Engineer: What is the target?

Analyst: A phosphotransferase system protein from Eubacteriales, possibly just one domain of it.

Engineer: Here is the target sequence: MKKEIIKVELKNGLEATPAAMLVQVASTYDSKIYLQSEDGTVKVNAKSIMGMMSMGLLAGENVVVTAEGNDENAAVEGIAQYLSGKDPVK

And the starting 92-residue minibinder: SKLRKEIARFLKRLFKELLKEYPKKAKEYEEFFEENFEKIVDFFYNGMADDIEAGKLSMEENYDKLLEVFQGYFIKNFEAYMKRKALLKLHN

Structure prediction before any mutation:
């Protein structure tokens, strides 16, 4: 299992468009991927469209990313790159 | 599956709403949508099917949010596709 705490640097947090793009990034990996609020009260499947939209992450907040699978390290890195403001469809 | 077909019909409905917002791009958007329809359906099916089957998500009750998601997804993927094609033409 790979686990990292990532700061959300998307300008408007995880609104509809970046939420969809993050699901797209997560879906390229075989690993099971979850995002969890830092206080542990919200945990969502990174491959769920409604889960990611409902999480409500704001710019500047931290999120705990976990991945478990054959590509768990690559999965966490890909999620982290997108949360740092990098566009996944380049 | 029956749910995949329901999602496909729902996405076609959302796409028609998108075209109302961008009438000047309608031909290019229609070509991209038709060429990539199965991939687009796969994305939304894989991202929604479990929640729908569990009763956690209704497409009709979440229509406005799903329209926003679809529009963002579609436009971002379309723009990336067009940028990639333009770069390939410069190298050919």
């Amino acid at each position: 299992m790979k686990k990292e705490i990532i700061k959300v640097e998307l300008k408007n947090g995880l609104e509809a468009t970046p939420a969809a793009m993050l699901v797209q990034v997560a879906s390229t990996y075989d690993s099971k991927i979850y995002l969890q609020s830092e206080d542990g009260t919200v945990k969502v499947n990174a491959k769920s469209i409604m889960g990611m939209m409902s999480m409500g992450l704001l710019a500047g907040e931290n999120v705990v990313v976990t991945a478990e699978g054959n590509d768990e390290n690559a999965a966490v890195e890909g999620i982290a790159q997108y949360l740092s403001g990098k566009d996944p469809v380049k | 599956s029956k749910l995949r077909k329901e999602i496909a019909r729902f996405l076609k409905r959302l796409f028609k709403e998108l075209l109302k917002e961008y009438p000047k791009k309608a031909k290019e958007y229609e070509e991209f949508f038709e060429e990539n329809f199965e991939k687009i359906v796969d994305f939304f099916y894989n991202g929604m099917a479990d929640d729908i089957e569990a009763g956690k998500l209704s497409m009709e009750e979440n229509y406005d949010k799903l329209l926003e998601v679809f529009q963002g997804y579609f436009i971002k993927n379309f723009e990336a596709y067009m940028k990639r094609k333009a770069l390939l033409k410069l190298h050919n």

Where is the site?

Analyst: Mainly on two helical stretches of the target, A16 to Q24 and I49 to M53, with K47 and S48 in an adjoining loop. All structures and binding effects here are model predictions, not experimental findings.

Engineer: What about the binder replacements F44V and G47T? In helix 2, F44 rests on target I49, and G47 forms a backbone-to-backbone hydrogen bond with it.

Analyst: The mutant is predicted to bind far worse, and no reliable complex emerges. Threonine may crowd the close backbone approach, but the two effects can't be separated.

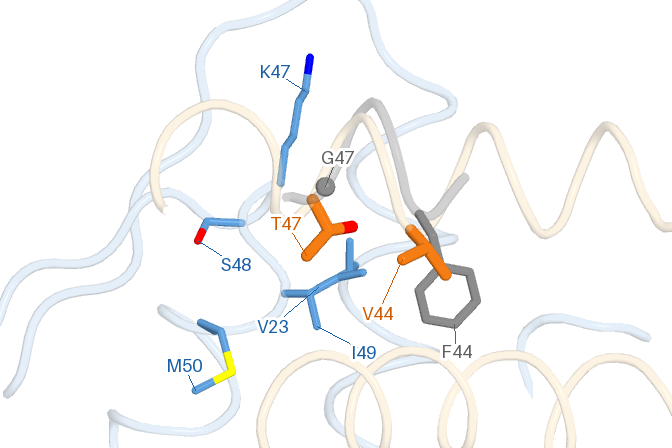
F44V and G47T overlaid on the earlier pose near target I49, with old side chains gray, new ones orange and target residues blue. Each close-up shows one of several predicted models, with close polar atoms joined by dashes; the text follows the consensus of the predictions, so the two can differ.

Engineer: And L66K? This helix 3 leucine only grazes target I49.

Analyst: A large predicted loss, with no dependable binding mode. Lysine may put a charge in nonpolar surroundings.

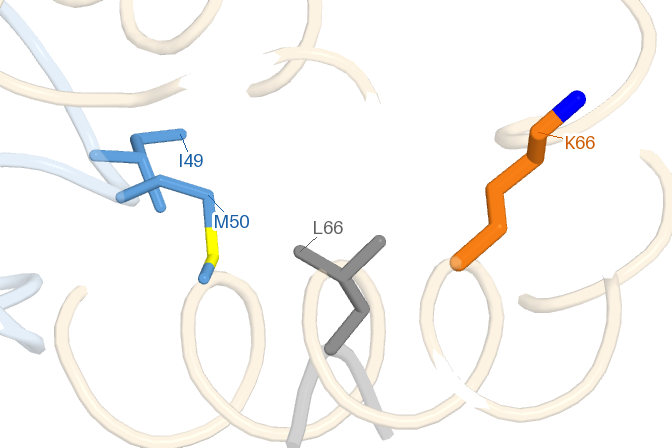
L66K overlaid on the earlier pose near target I49 and M50.

Engineer: K5R with L57F? K5, in helix 1, has no lasting target contact, while L57, in a loop, lies against target M50.

Analyst: The pair is expected to enhance affinity and becomes the best design so far. F57 covers target M50 and M53, binder D51 adds contact with M50, and binder V69 reaches target A16. Aromatic rings suit methionines and R5 makes no steady contact, so F57 is the likelier cause, though it isn't tested alone.

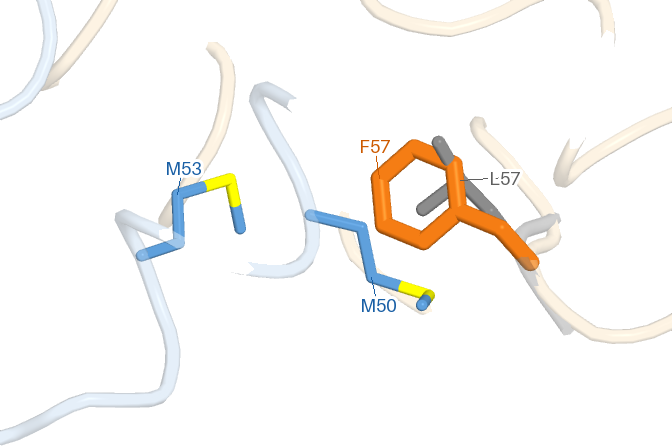
L57F beside target M50 and M53.

Engineer: On that design, F44V with G47N, at the two positions meeting target I49?

Analyst: Predicted affinity falls sharply, and the placement is uncertain. Asparagine may not fit where glycine does, but again the valine could contribute.

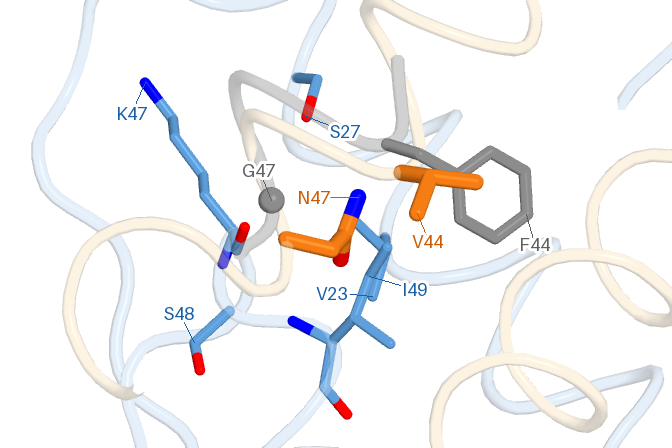
F44V and G47N overlaid on the earlier pose near target K47, S48 and I49.

Engineer: F43R with L66M? F43, in helix 2, contacts target V23, Q24 and I49; L66 brushes I49 and M53.

Analyst: This mutant is predicted to bind much worse and has no trustworthy pose. Trading a nonpolar ring for a charge could hurt, though methionine may share the blame.

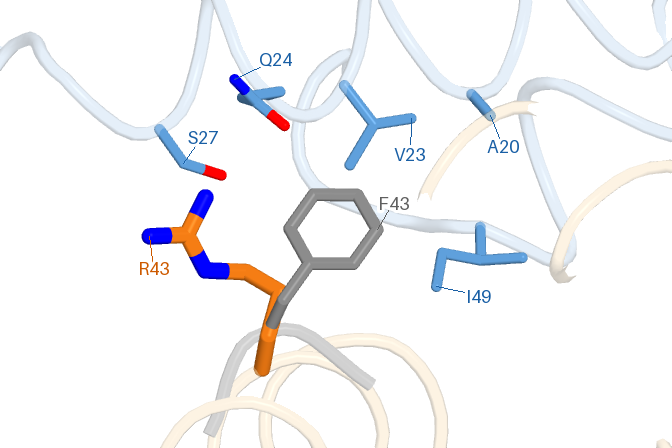
F43R near target V23, Q24 and I49.

Engineer: N46K with G47V? N46 skims target K47, and G47 bonds to the backbone of target I49.

Analyst: Together they are expected to reduce affinity greatly. K46 hydrogen-bonds to target S27's backbone, and V47 keeps the I49 bond while touching target V23, K47 and I49. Binder V69 gains contact with I49 as F44 loses it. The added bulk may shift the helix; extra contacts need not mean a better fit.

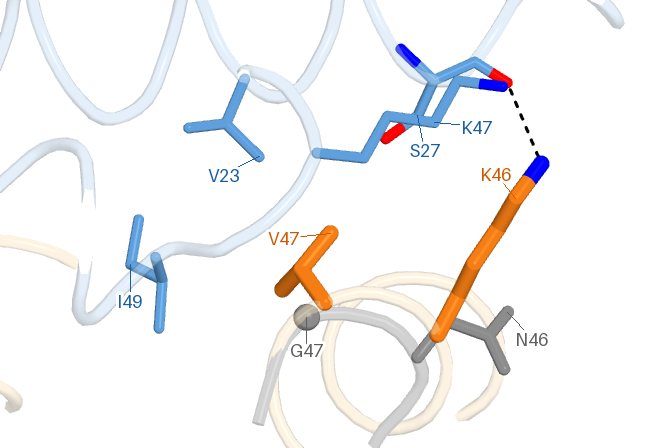
N46K and G47V near target V23, S27, K47 and I49.

Engineer: L66M alone, where leucine lightly touches target I49 and M53?

Analyst: A predicted loss. Methionine holds no steady target contact. Since lysine also fares poorly, leucine's shape may matter, perhaps for the binder's own packing.

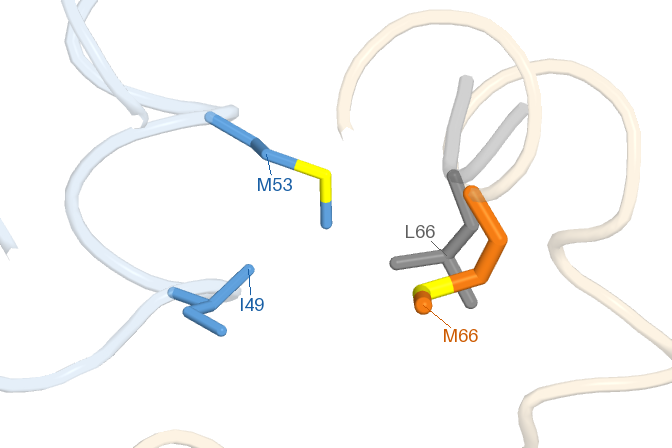
L66M near target I49 and M53.

Engineer: G72N? This helix 3 glycine just meets target T17 and M21.

Analyst: It is predicted to bind far worse. N72 presses on target P18, binder K76 leaves target T17, and binder V69 moves from target A16 to A20. Despite added contacts with target M53, the side chain seems to displace the helix.

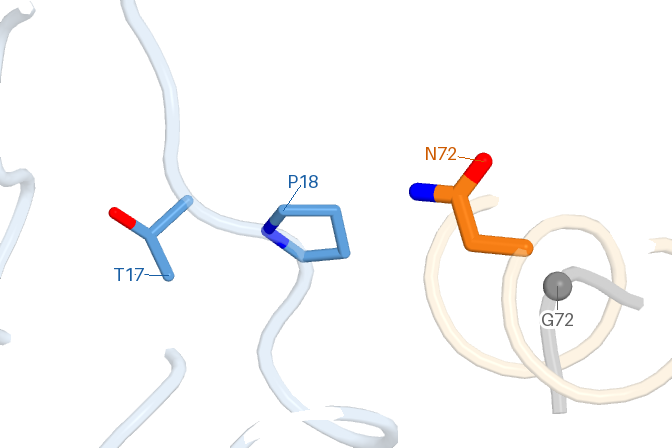
G72N beside target T17 and P18.

Engineer: E68K, in helix 3, where glutamate brushes target A16?

Analyst: A predicted gain, making this the best design so far. K68 still only grazes A16, while binder L66 now settles against target M53. The charge reversal may help, but the contacts don't show how.

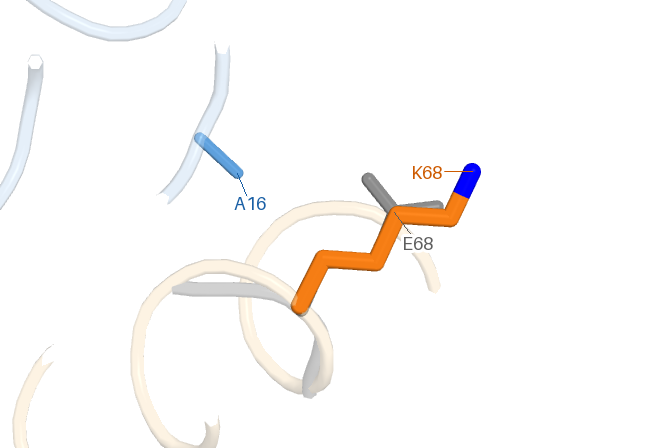
E68K near target A16.

Engineer: R84K? Late in helix 3, arginine hydrogen-bonds to the backbone of target K90.

Analyst: Predicted affinity is about the same, so R84 stays. That bond disappears, as does the salt bridge from binder K76 to target D87, suggesting both are dispensable.

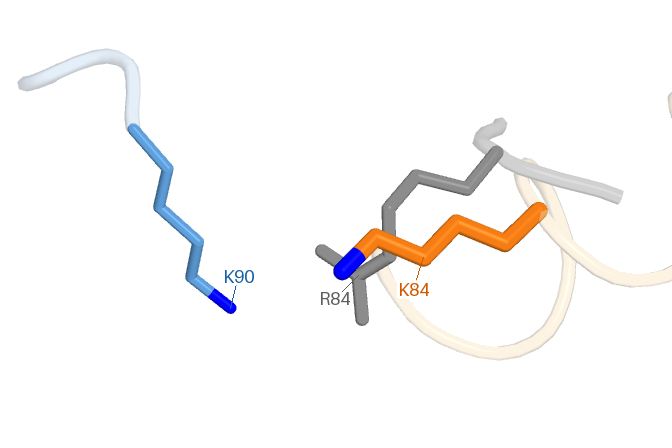
R84K near target K90.

Engineer: F44L with K76E? F44 rests on target I49; K76 lies on target T17 and M21 and pairs with D87.

Analyst: No real change is predicted, and neither is kept. L44 barely reaches I49, and E76 retains T17 and M21 without the salt bridge. Nearby contacts rearrange, with binder F43 and V69 picking up target A20, which may compensate.

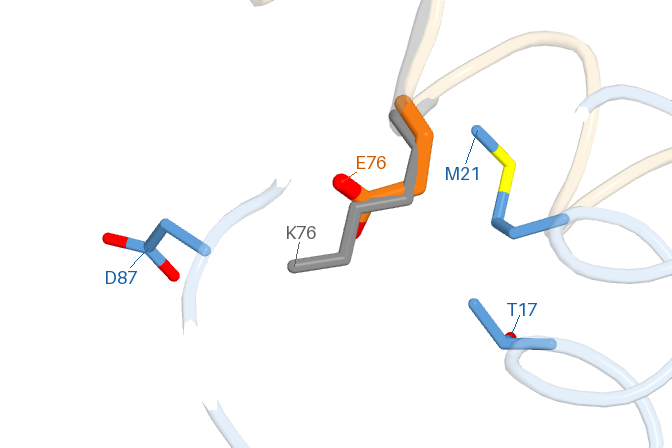
K76E near target T17, M21 and D87.

Engineer: V69F? This helix 3 valine sits against target A16 and M53.

Analyst: It is expected to enhance affinity, and the mutant is now the best design so far. The ring spans target A19, A20, V23, I49 and M53, while binder F43 gives up I49. It probably fills a nonpolar hollow between the two target helices that valine leaves partly empty.

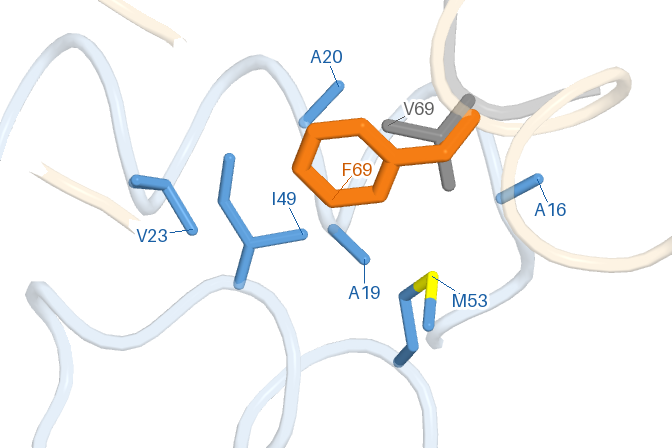
V69F among target A19, A20, V23, I49 and M53.

Engineer: M82Q, at a helix 3 position with no lasting target contact?

Analyst: Predicted binding is essentially unchanged, and M82 stays. Glutamine doesn't engage the target either, which probably explains it.

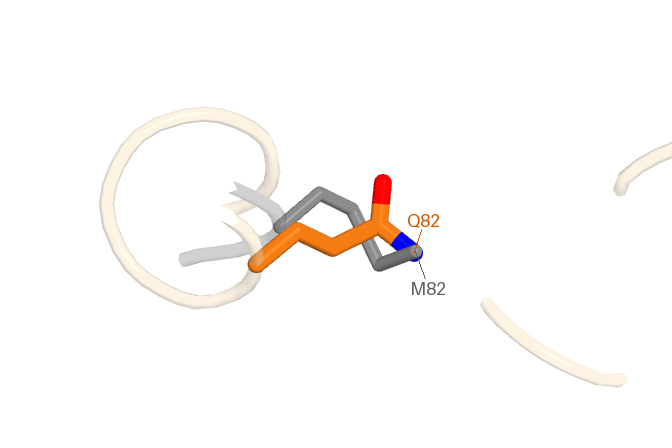
M82Q, with no target residue close enough to draw.

Engineer: F43V? The ring now lies on target V23 and Q24.

Analyst: A large predicted loss. Valine loses both contacts and only skims target I49. It is apparently too short, so being nonpolar isn't enough.

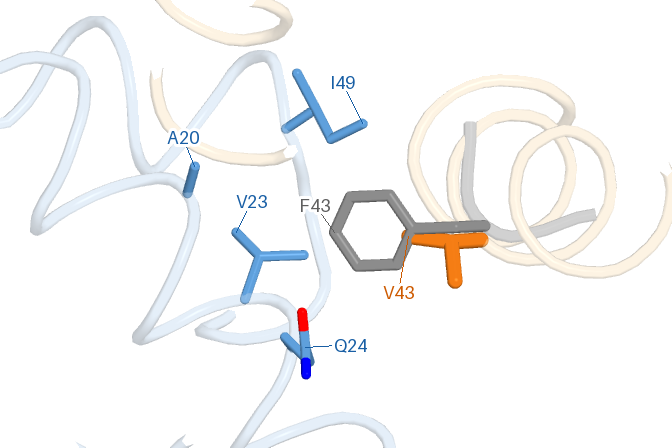
F43V near target V23, Q24 and I49.

Engineer: F44A, replacing the ring against target I49?

Analyst: The mutant is predicted to bind about as well and isn't kept. Alanine hardly touches I49, but binder F70 takes up that contact, and binder Y73 reaches target Q24. This tolerance points toward position 47 in the earlier F44V pairs, though valine itself isn't tested alone.

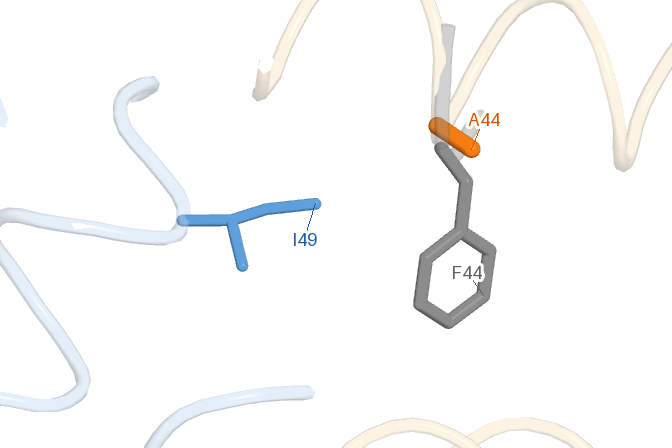
F44A near target I49.

Engineer: F57V with F69Y? F57 covers target M50 and M53, and F69 spans the two target helices.

Analyst: They are expected to reduce affinity sharply. V57 loses target M53, and Y69 loses target V23. Less methionine coverage, a hydroxyl in a nonpolar hollow, or both could be responsible.

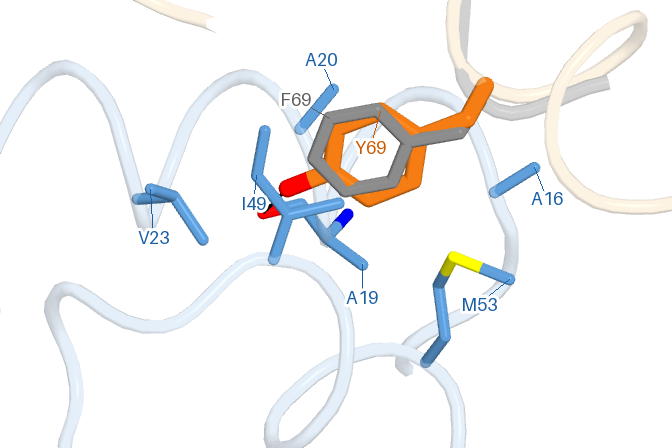
F69Y among target A19, A20, V23, I49 and M53.

Engineer: D51K? This helix 2 aspartate hydrogen-bonds to target S48 and touches M50.

Analyst: Predicted binding is much worse. Lysine keeps M50 but loses the hydrogen bond. A short acceptor seems to suit the serine, and a positive charge may be unwelcome at the start of the target's helix.

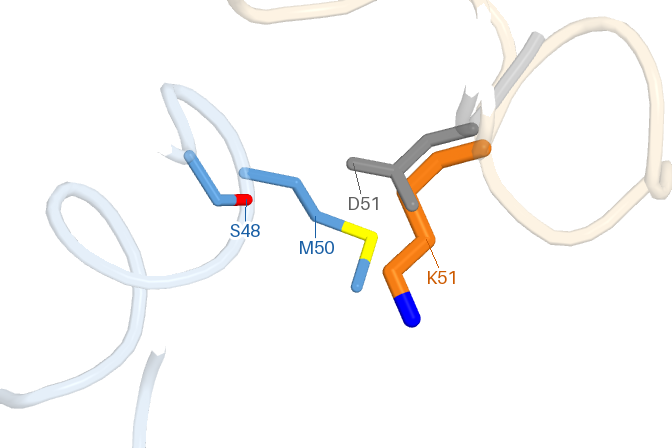
D51K beside target S48 and M50.

Engineer: K25E, in a binder loop with no steady target contact?

Analyst: No appreciable change is predicted, so K25 remains. Glutamate also stays clear of the target, where its charge probably matters little.

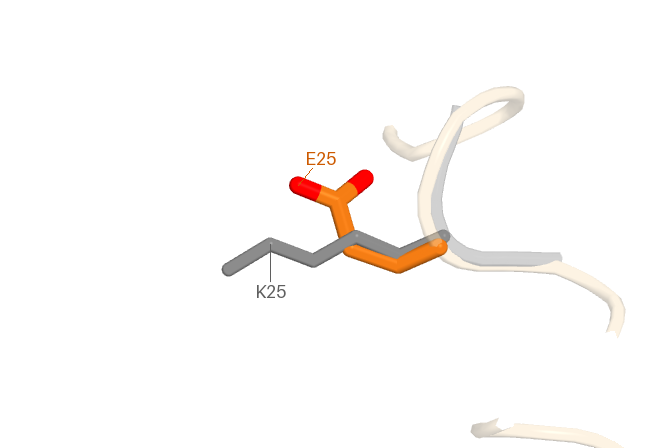
K25E, with no target residue close enough to draw.

Engineer: F43R alone, replacing the ring on target V23 and Q24?

Analyst: A predicted loss. Arginine keeps target Q24 and reaches S27, but abandons V23. Valine loses that contact too, suggesting this position needs both reach and a nonpolar face.

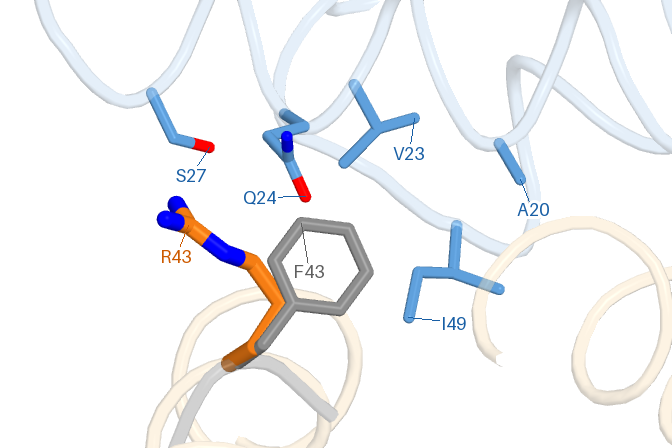
F43R near target V23, Q24 and S27.

Engineer: Which design is best overall?

Analyst: The one carrying K5R, L57F, E68K and V69F. It has a confidently modelled interface and is predicted to bind far better than the start. Its sequence is: SKLRREIARFLKRLFKELLKEYPKKAKEYEEFFEENFEKIVDFFYNGMADDIEAGKFSMEENYDKLLKFFQGYFIKNFEAYMKRKALLKLHN

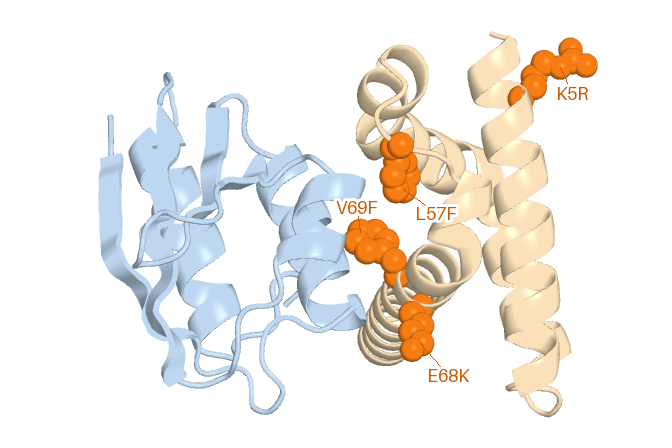
The final complex, with the target pale blue, the binder pale orange and side chains that differ from the start as orange spheres.

Engineer: So what does this target want from a binder?

Analyst: The predictions favor phenylalanine at three binder positions: 69 between the target helices, 43 on target V23 and Q24, and probably 57 over target M50 and M53. They also favor D51 bonding to target S48, leucine at 66, and lysine over glutamate at 68.

Glycine is preferred at binder 72 and probably at 47, whose backbone meets target I49, although 47 is never changed alone. Binder Y73 and K76 cover target M21 and N77 bonds to target Q24, but their importance isn't established. Binder positions 25, 44, 82 and 84 tolerate some change. The predictions argue against bulk at the two glycines, a small or charged side chain at 43, and lysine at 51 or 66.